Nanobody recognition of a DUF1801 protein

The target is a DUF1801 domain-containing protein from Gammaproteobacteria.

Target sequence: MNNQKPLSSKKPPVPNEDHQLIEDWIANAKPALNPVVSELDKLIVQELKNPRYAIKWGKAYYGSTQSGWCIELVAYDVSVNVVFLNGDQLDDPPELGNETRYVKIRNPEEAKSAQIAEWIKQSCQLSGWAW

Starting nanobody, numbered sequentially along the chain: QVQLQESGGGLVQAGGSLRLSCTVSGRILKKAILGWFRQAAGKGREFVAAMIWGDGTTYHTDSVKGRFTISKDSAKNTMYLQMNSLKPEDTAVYYCAHFFIPRFGGLTESNFNWGQGTQVTVSS

Backbone model:
């Protein structure tokens, strides 16, 4: 099998089981976006077996013990970026980004779209950034 | 996670042929890798063959090259292993697996999605 060495000197965020980290993160960063994060969080957590969380570099990380980190959320003034760390492996991926791909979500209705749910479902099947 | 079910194993005389099937529940992404591994009694699990689902690129271990052919039927979500010119040394439990090449780090087989396995016994 073809093994690859890590390309980055950064260490992956340390996983935590406590979902409260996500709630605290958005409340401190951009509380007005809490409804958007809440919808995305529901979609992500339902797709992860044994979910793990982290807050690092101002970003919220989602992953599993099986696959590592697969999704990060980044809160801006009026939008949450959903960043797929394995985005170039998605079928029909979001247009923004390169190897990682992302989509901007501005309100809860955008978060409920079938396309967002499909990308989240695919991303959670993929191997991400192992810890 | 996808679930995998092998079928098609059995008892066959040396020189014979078998075709294994691996049916996958759920969507198989274009960059997913589906593979065949085998484990003989008292030995570790070894790689046999694999394909990249979307483009059909295939790989075979040297000992089966020319004798085994991996293929797929996309409409049935099924991967096949055609095994010809079978030898007693091919006797093993054959497993199908579903995995991806990680963006970071190396492959770890414990993280693959594995089928239950199907026994292939080649008698002399």
């Amino acid at each position: 099998m073809n093994n690859q060495k890590p390309l980055s000197s950064k260490k992956p965020p340390v996983p935590n089981e406590d979902h409260q980290l996500i709630e605290d993160w958005i409340a401190n960063a951009k509380p007005a976006l809490n409804p958007v994060v809440s919808e995305l969080d529901k979609l992500i957590v339902q797709e992860l077996k044994n979910p793990r969380y982290a807050i690092k570099w101002g970003k919220a990380y989602y992953g599993s013990t099986q696959s590592g980190w697969c999704i990060e959320l980044v809160a801006y003034d009026v939008s949450v970026n959903v960043v797929f760390l394995n985005g170039d492996q998605l079928d029909d991926p979001p247009e923004l980004g390169n190897e990682t791909r992302y989509v901007k979500i501005r309100n809860p209705e955008e978060a409920k779209s079938a396309q967002i749910a499909e990308w989240i479902k695919q991303s959670c099947q993929l191997s991400g950034w192992a810890w | 996670q996808v679930q995998l079910q092998e079928s098609g194993g059995g008892l066959v005389q040396a020189g014979g042929s078998l075709r294994l099937s691996c049916t996958v529940s759920g969507r198989i992404l274009k960059k997913a890798i589906l593979g065949w591994f085998r484990q003989a009694a008292g030995k570790g699990r070894e790689f046999v063959a694999a394909m990249i689902w979307g483009d059909g690129t295939t790989y075979h271990t040297d000992s089966v090259k020319g004798r085994f052919t991996i293929s797929k039927d996309s409409a049935k979500n099924t991967m096949y292993l055609q095994m010809n010119s079978l030898k007693p040394e091919d006797t093993a439990v054959y497993y199908c697996a579903h995995f991806f090449i990680p963006r970071f780090g190396g492959l770890t087989e414990s993280n693959f999605n594995w089928g239950q396995g199907t026994q292939v016994t080649v008698s002399s």

Every structure and outcome here reflects a computed prediction of the interface, not a laboratory measurement.

The first design makes the substitution Gly105Ser in the nanobody's CDR3, where glycine only grazes target Gln4. From what the model says, this likely enhances binding, and it is carried forward. Ser105 makes no lasting contact itself, but binder Arg103 gains hydrogen bonds to target Thr100 and the Leu85 backbone, and binder Phe104 settles against that leucine. Serine, being less flexible than glycine, may help position its neighbours.

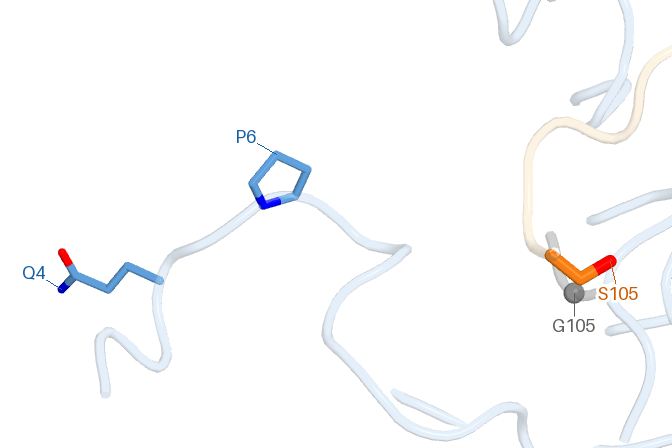
Gly105Ser near target Gln4 and Pro6, with the old residue gray, the new one orange and target residues blue. Only one of the repeated predictions is pictured each time, with dashes for its possible hydrogen bonds; the text counts only contacts that most of the models share.

The next design combines Leu29Tyr and Lys31Tyr in CDR1 with Ile101Asn in CDR3. Leu29 rests against target Asp91, Gln122 and Leu126, Lys31 hydrogen-bonds to the target's Asp88 backbone, and the Ile101 backbone bonds to target Gln89. Predicted affinity declines sharply. The model cannot place this variant reliably, but the two tyrosines may fit poorly where flexible chains sat.

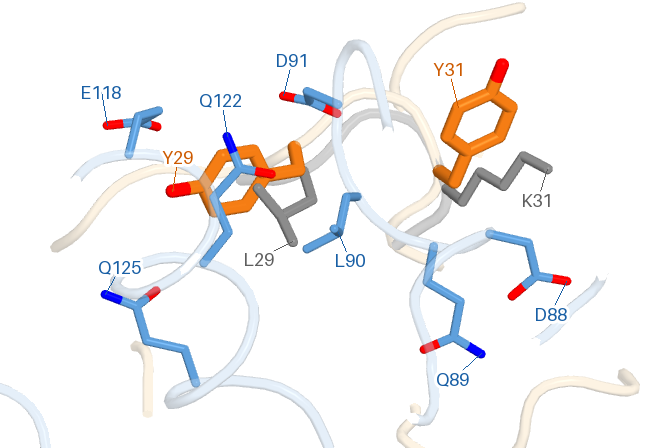
Leu29Tyr and Lys31Tyr laid onto the earlier pose, near target Asp88, Asp91 and Gln122.

Lys31Arg, Phe104Gly and Ser110Gly come next. Lys31 bonds to target Asp88, Phe104 lies against target Leu85, Gly128 and Trp129, and Ser110 has no stable partner. Together they make for a much worse predicted binder. No dependable binding geometry emerges; lost aromatic packing, a looser CDR3 or arginine's bulkier tip could each contribute.

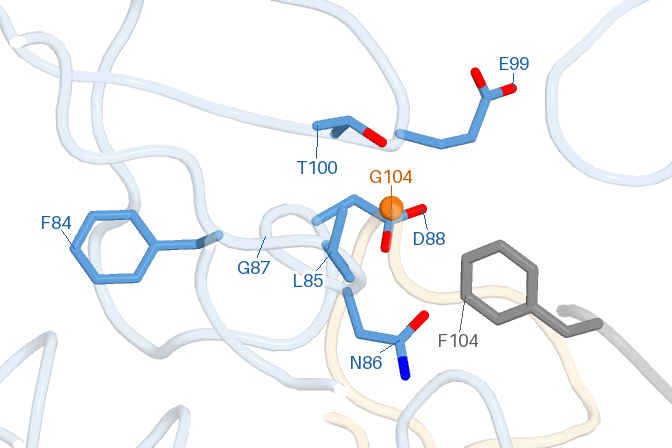
Phe104Gly laid onto the earlier pose, near target Leu85 and Glu99.

Another design joins Leu29Thr, Lys31Tyr and Phe100Ser. Binder Phe100, in CDR3, touches target Gln89 and shares target Leu126 with binder Leu29. By the model's account, the set likely diminishes binding greatly. The new contacts are uncertain, but two small polar residues would probably leave the target's leucine poorly covered.

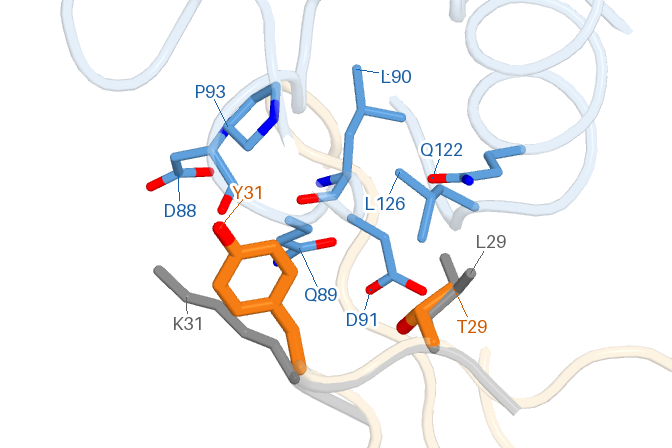
Leu29Thr and Lys31Tyr laid onto the earlier pose, near target Asp88, Gln122 and Leu126.

Lys30Arg, Ile101Val and Arg103Val are then tried together. Lys30 contacts target Asp91 and forms a salt bridge with Asp92, Ile101 bonds to target Gln89, and Arg103 reaches target Leu85, Glu99 and Thr100. For this variant, computed affinity declines. Its placement is unresolved, though valine's inability to replace arginine's reach and hydrogen bonds is a plausible cause.

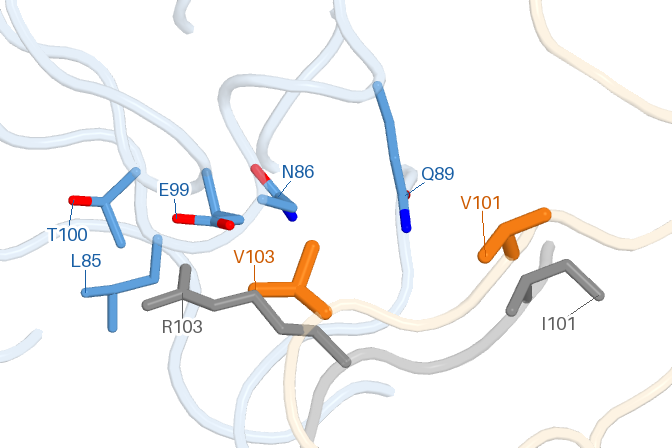
Arg103Val and Ile101Val near target Leu85, Gln89 and Glu99.

Still building on Gly105Ser alone, the next design adds Ile101Pro, Phe104Gly and Leu107Val. Ile101 supplies the backbone bond to target Gln89, Phe104 covers target Leu85, Gly128 and Trp129, and Leu107 has no regular contact. The trio makes for a better predicted binder and becomes the best design so far. The nanobody shifts, and Pro101, lacking an amide hydrogen, gives up its position's bond. The Gly104 backbone now bonds to target Glu99, while Arg103 trades its bond to target Thr100 for a salt bridge with target Asp88. Since Phe104Gly earlier accompanied a large loss, its effect seems to depend on context, with proline perhaps steadying the loop here.

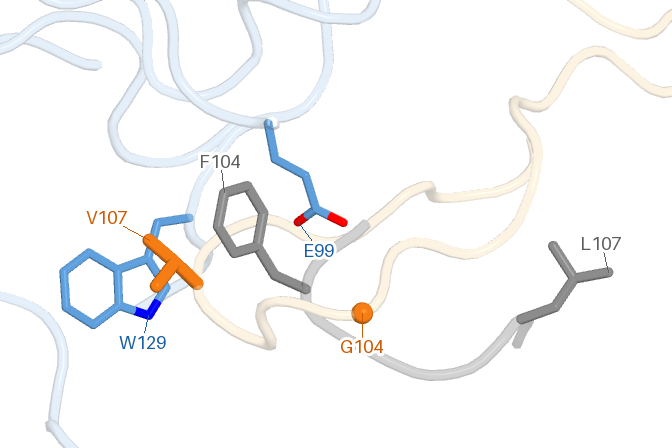
Phe104Gly and Leu107Val near target Glu99 and Trp129, with the old binder laid onto the new pose.

On this background come Arg27Met, Arg103Tyr and Ser105Leu. Arg27, in CDR1, forms salt bridges with target Asp91 and Glu118, Arg103 pairs with target Asp88, and the Ser105 backbone now bonds to target Glu99. The model indicates that binding likely weakens severely. It settles on no clear arrangement, plausibly because two positive charges facing acidic residues are gone.

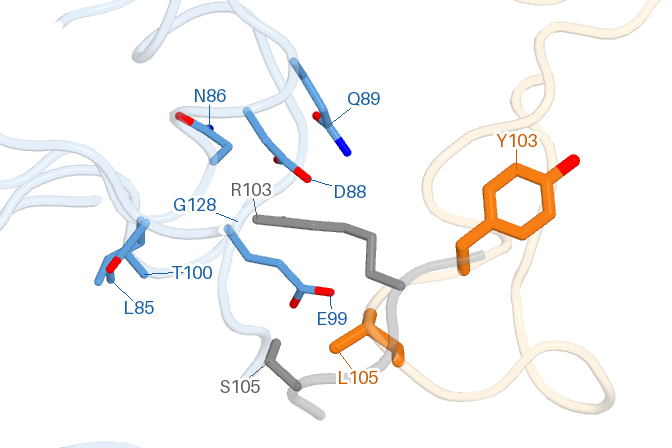
Arg103Tyr and Ser105Leu laid onto the earlier pose, near target Leu85, Asp88 and Glu99.

Ser105Asn, Ser110Glu and Asn111Asp alter the later part of CDR3. Ser105 bonds to target Glu99, Ser110 has no steady partner, and Asn111 brushes target Ser127. Expected affinity declines. The nanobody moves, none of the new residues holds a contact, and binder Gly104 also loses its bond to target Glu99. The added negative charges may suit this acidic site poorly, or Asn105 may reshape the loop.

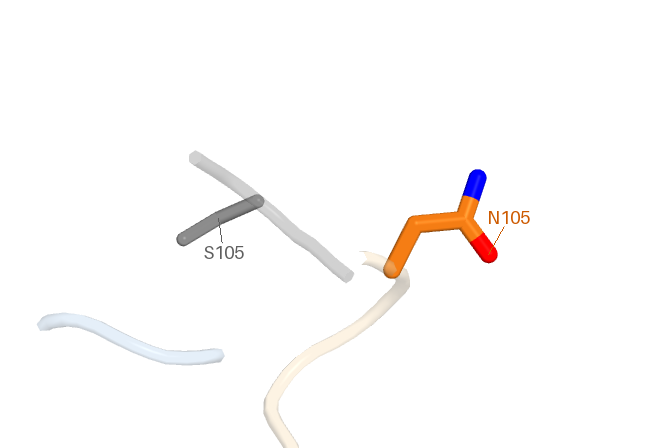
Ser105Asn, with the old binder laid onto the new pose.

Leu29Gly, Phe100Arg and Ser105Lys replace both residues that cover target Leu126, along with the serine at target Glu99. They make for a far worse binder in the prediction. No trustworthy contacts can be read, but glycine offers no side chain and arginine brings a charge to a nonpolar spot, which may explain the loss.

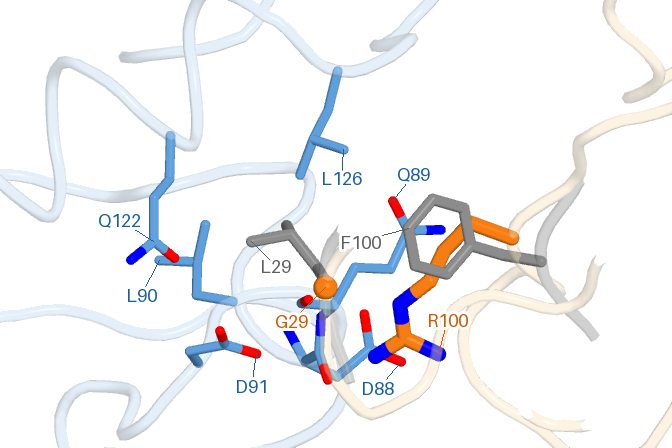
Phe100Arg and Leu29Gly laid onto the earlier pose, near target Gln89, Gln122 and Leu126.

The next design carries Lys31Val, Gly104His and Val107Thr. Lys31 bonds to target Asp88 and Gly104 to target Glu99, while Val107 has no persistent contact. According to the model, these substitutions likely diminish binding. Val31 meets target Gln89 in a shifted complex, but both bonds disappear. Binder Leu29, Phe100 and Arg103 also lose their packing against target Asp91, Gln89 and Glu99, respectively, suggesting that those bonds help align the wider interface.

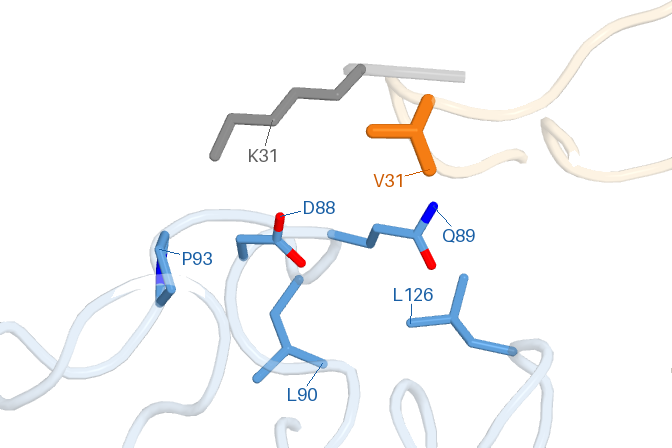
Lys31Val near target Asp88, Gln89 and Leu90.

Phe100Leu, Ser110Gly and Asn111Gln change the ring lying on target Gln89 and Leu126, plus two residues with little or no contact. For this variant, modelled affinity falls steeply. The complex is too uncertain to interpret in detail, but leucine may not replace a broad aromatic face, and Gly110 may loosen the loop.

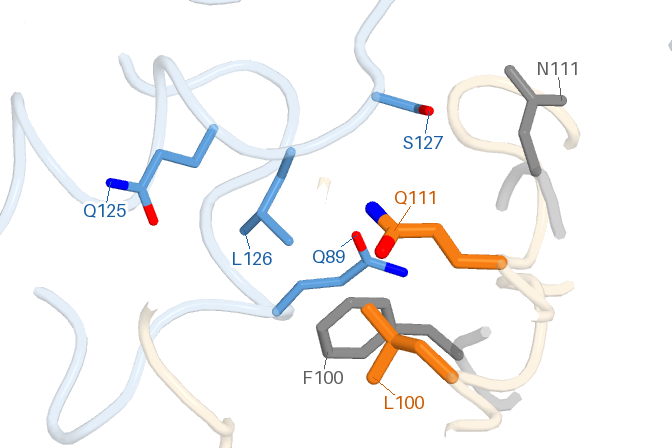
Asn111Gln and Phe100Leu near target Gln89, Leu126 and Ser127.

Leu29Asn, Lys31Arg and Val107Leu follow, replacing the leucine against target Gln122 and Leu126, the lysine at target Asp88, and an unengaged valine. Against the target, they make for a much poorer predicted binder. With no reliable placement, the cause is tentative: asparagine is near leucine in size but more costly to bury.

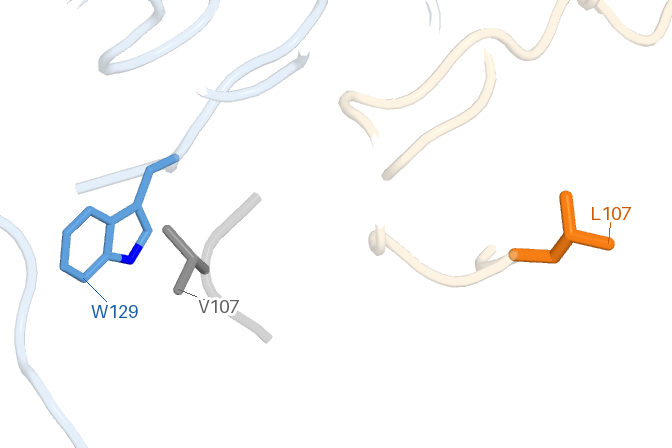
Val107Leu laid onto the earlier pose, near target Trp129.

Leu29His, Phe100Asp and Gly104Lys again change the pair on target Leu126, together with the glycine bonded to target Glu99. From what the model says, binding likely drops a long way. The geometry is undetermined, but polar or charged groups probably cannot stand in for the nonpolar pair.

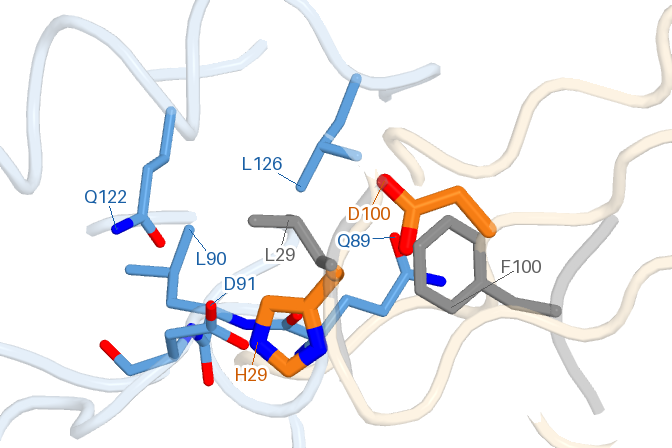
Leu29His and Phe100Asp laid onto the earlier pose, near target Gln89, Asp91 and Leu126.

Phe100Thr, Ser105Asn and Val107Ile alter the ring at target Gln89 and Leu126, the serine at target Glu99, and the nearby valine. Predicted affinity declines heavily. No convincing complex forms even though binder Leu29 remains, suggesting that it cannot compensate for these CDR3 changes.

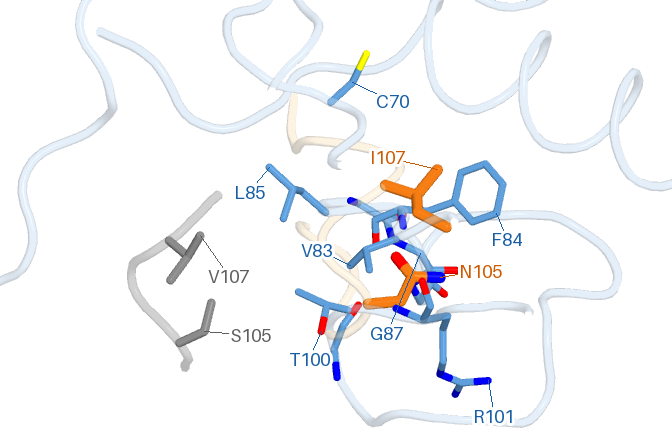
Ser105Asn and Val107Ile laid onto the earlier pose, near target Leu85, Asp88 and Glu99.

Another design introduces Leu29Phe, Lys30Arg and Gly104Asn. Leu29 touches target Asp91, Gln122 and Leu126, Lys30 leans on that aspartate and bonds to it through its own backbone, and Gly104 bonds to target Glu99. The combination makes for a better predicted binder and is now the best design so far. Phe29 keeps leucine's contacts and extends to target Leu90 and Gln125. Arg30 adds salt bridges to target Asp91 and Asp92, Asn104 retains the backbone bond, and Arg27 gains packing against target Gln122. Broader burial and fuller charge pairing probably help, although this design cannot apportion the credit.

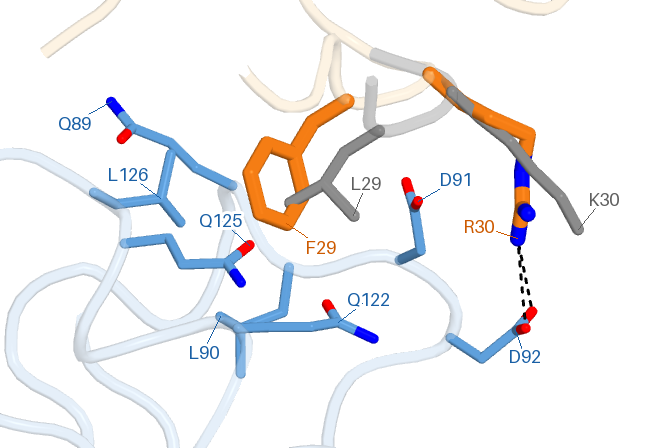
Leu29Phe and Lys30Arg near target Leu90, Asp91, Asp92, Gln125 and Leu126.

From there, Asn104Gly alone changes a residue whose backbone bonds to target Glu99. The model says this likely diminishes binding greatly. The nanobody shifts and the bond is lost; Phe29 also leaves target Leu90 and Asp91, and Arg30 loses its salt bridge to the latter. Asparagine therefore matters in this background, perhaps by restraining the loop. Glycine makes the same bond in an earlier design, so contacts alone do not explain the difference.

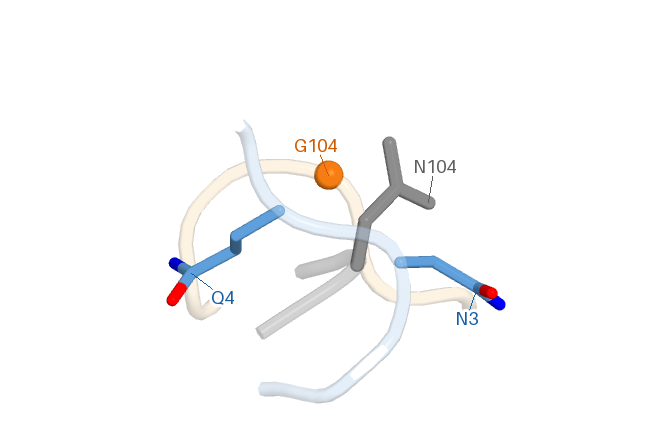
Asn104Gly near target Asn3 and Gln4, with the old binder laid onto the new pose.

The best design overall carries Leu29Phe, Lys30Arg, Ile101Pro, Phe104Asn, Gly105Ser and Leu107Val. It is predicted to bind far better than the starting nanobody, with moderate confidence in its interface.

Final sequence: QVQLQESGGGLVQAGGSLRLSCTVSGRIFRKAILGWFRQAAGKGREFVAAMIWGDGTTYHTDSVKGRFTISKDSAKNTMYLQMNSLKPEDTAVYYCAHFFPPRNSGVTESNFNWGQGTQVTVSS

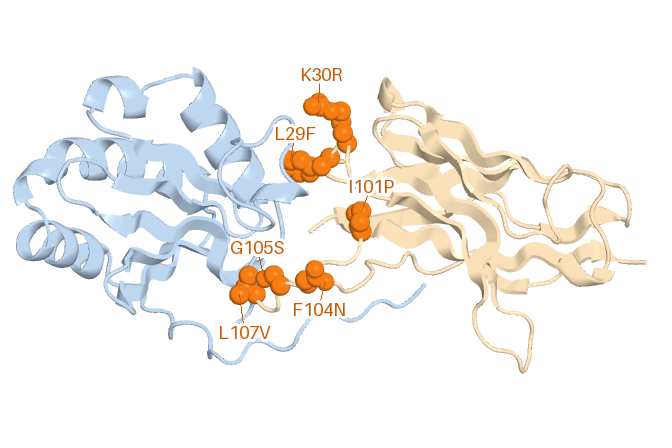
The final complex, with the target pale blue, the binder pale orange and side chains that differ from the start as orange spheres.

Against this target, the predictions favor a nonpolar contact flanked by positive charges. Binder Phe29 and Phe100 cover target Leu126 and its surroundings, with leucine also serviceable at position 29. Arginines at binder positions 27, 30 and 103 pair with the target's acidic Asp88, Asp91, Asp92 and Glu118, while binder Lys31 bonds to the Asp88 backbone. In CDR3, loop shape appears important: alongside Pro101, binder Asn104 and Ser105 present their backbones to target Glu99, and binder Val107 and Thr108 rest on target Trp129 and Gly128.

The predictions disfavor small, polar or charged residues at binder positions 29 and 100, the tested replacements of Arg27, Lys31 and Arg103, and added acids late in CDR3, although all of this rests on grouped substitutions. The two isolated changes both favor a small polar residue over glycine, at positions 104 and 105, so a side chain can be worth keeping even where the backbone makes the hydrogen bond.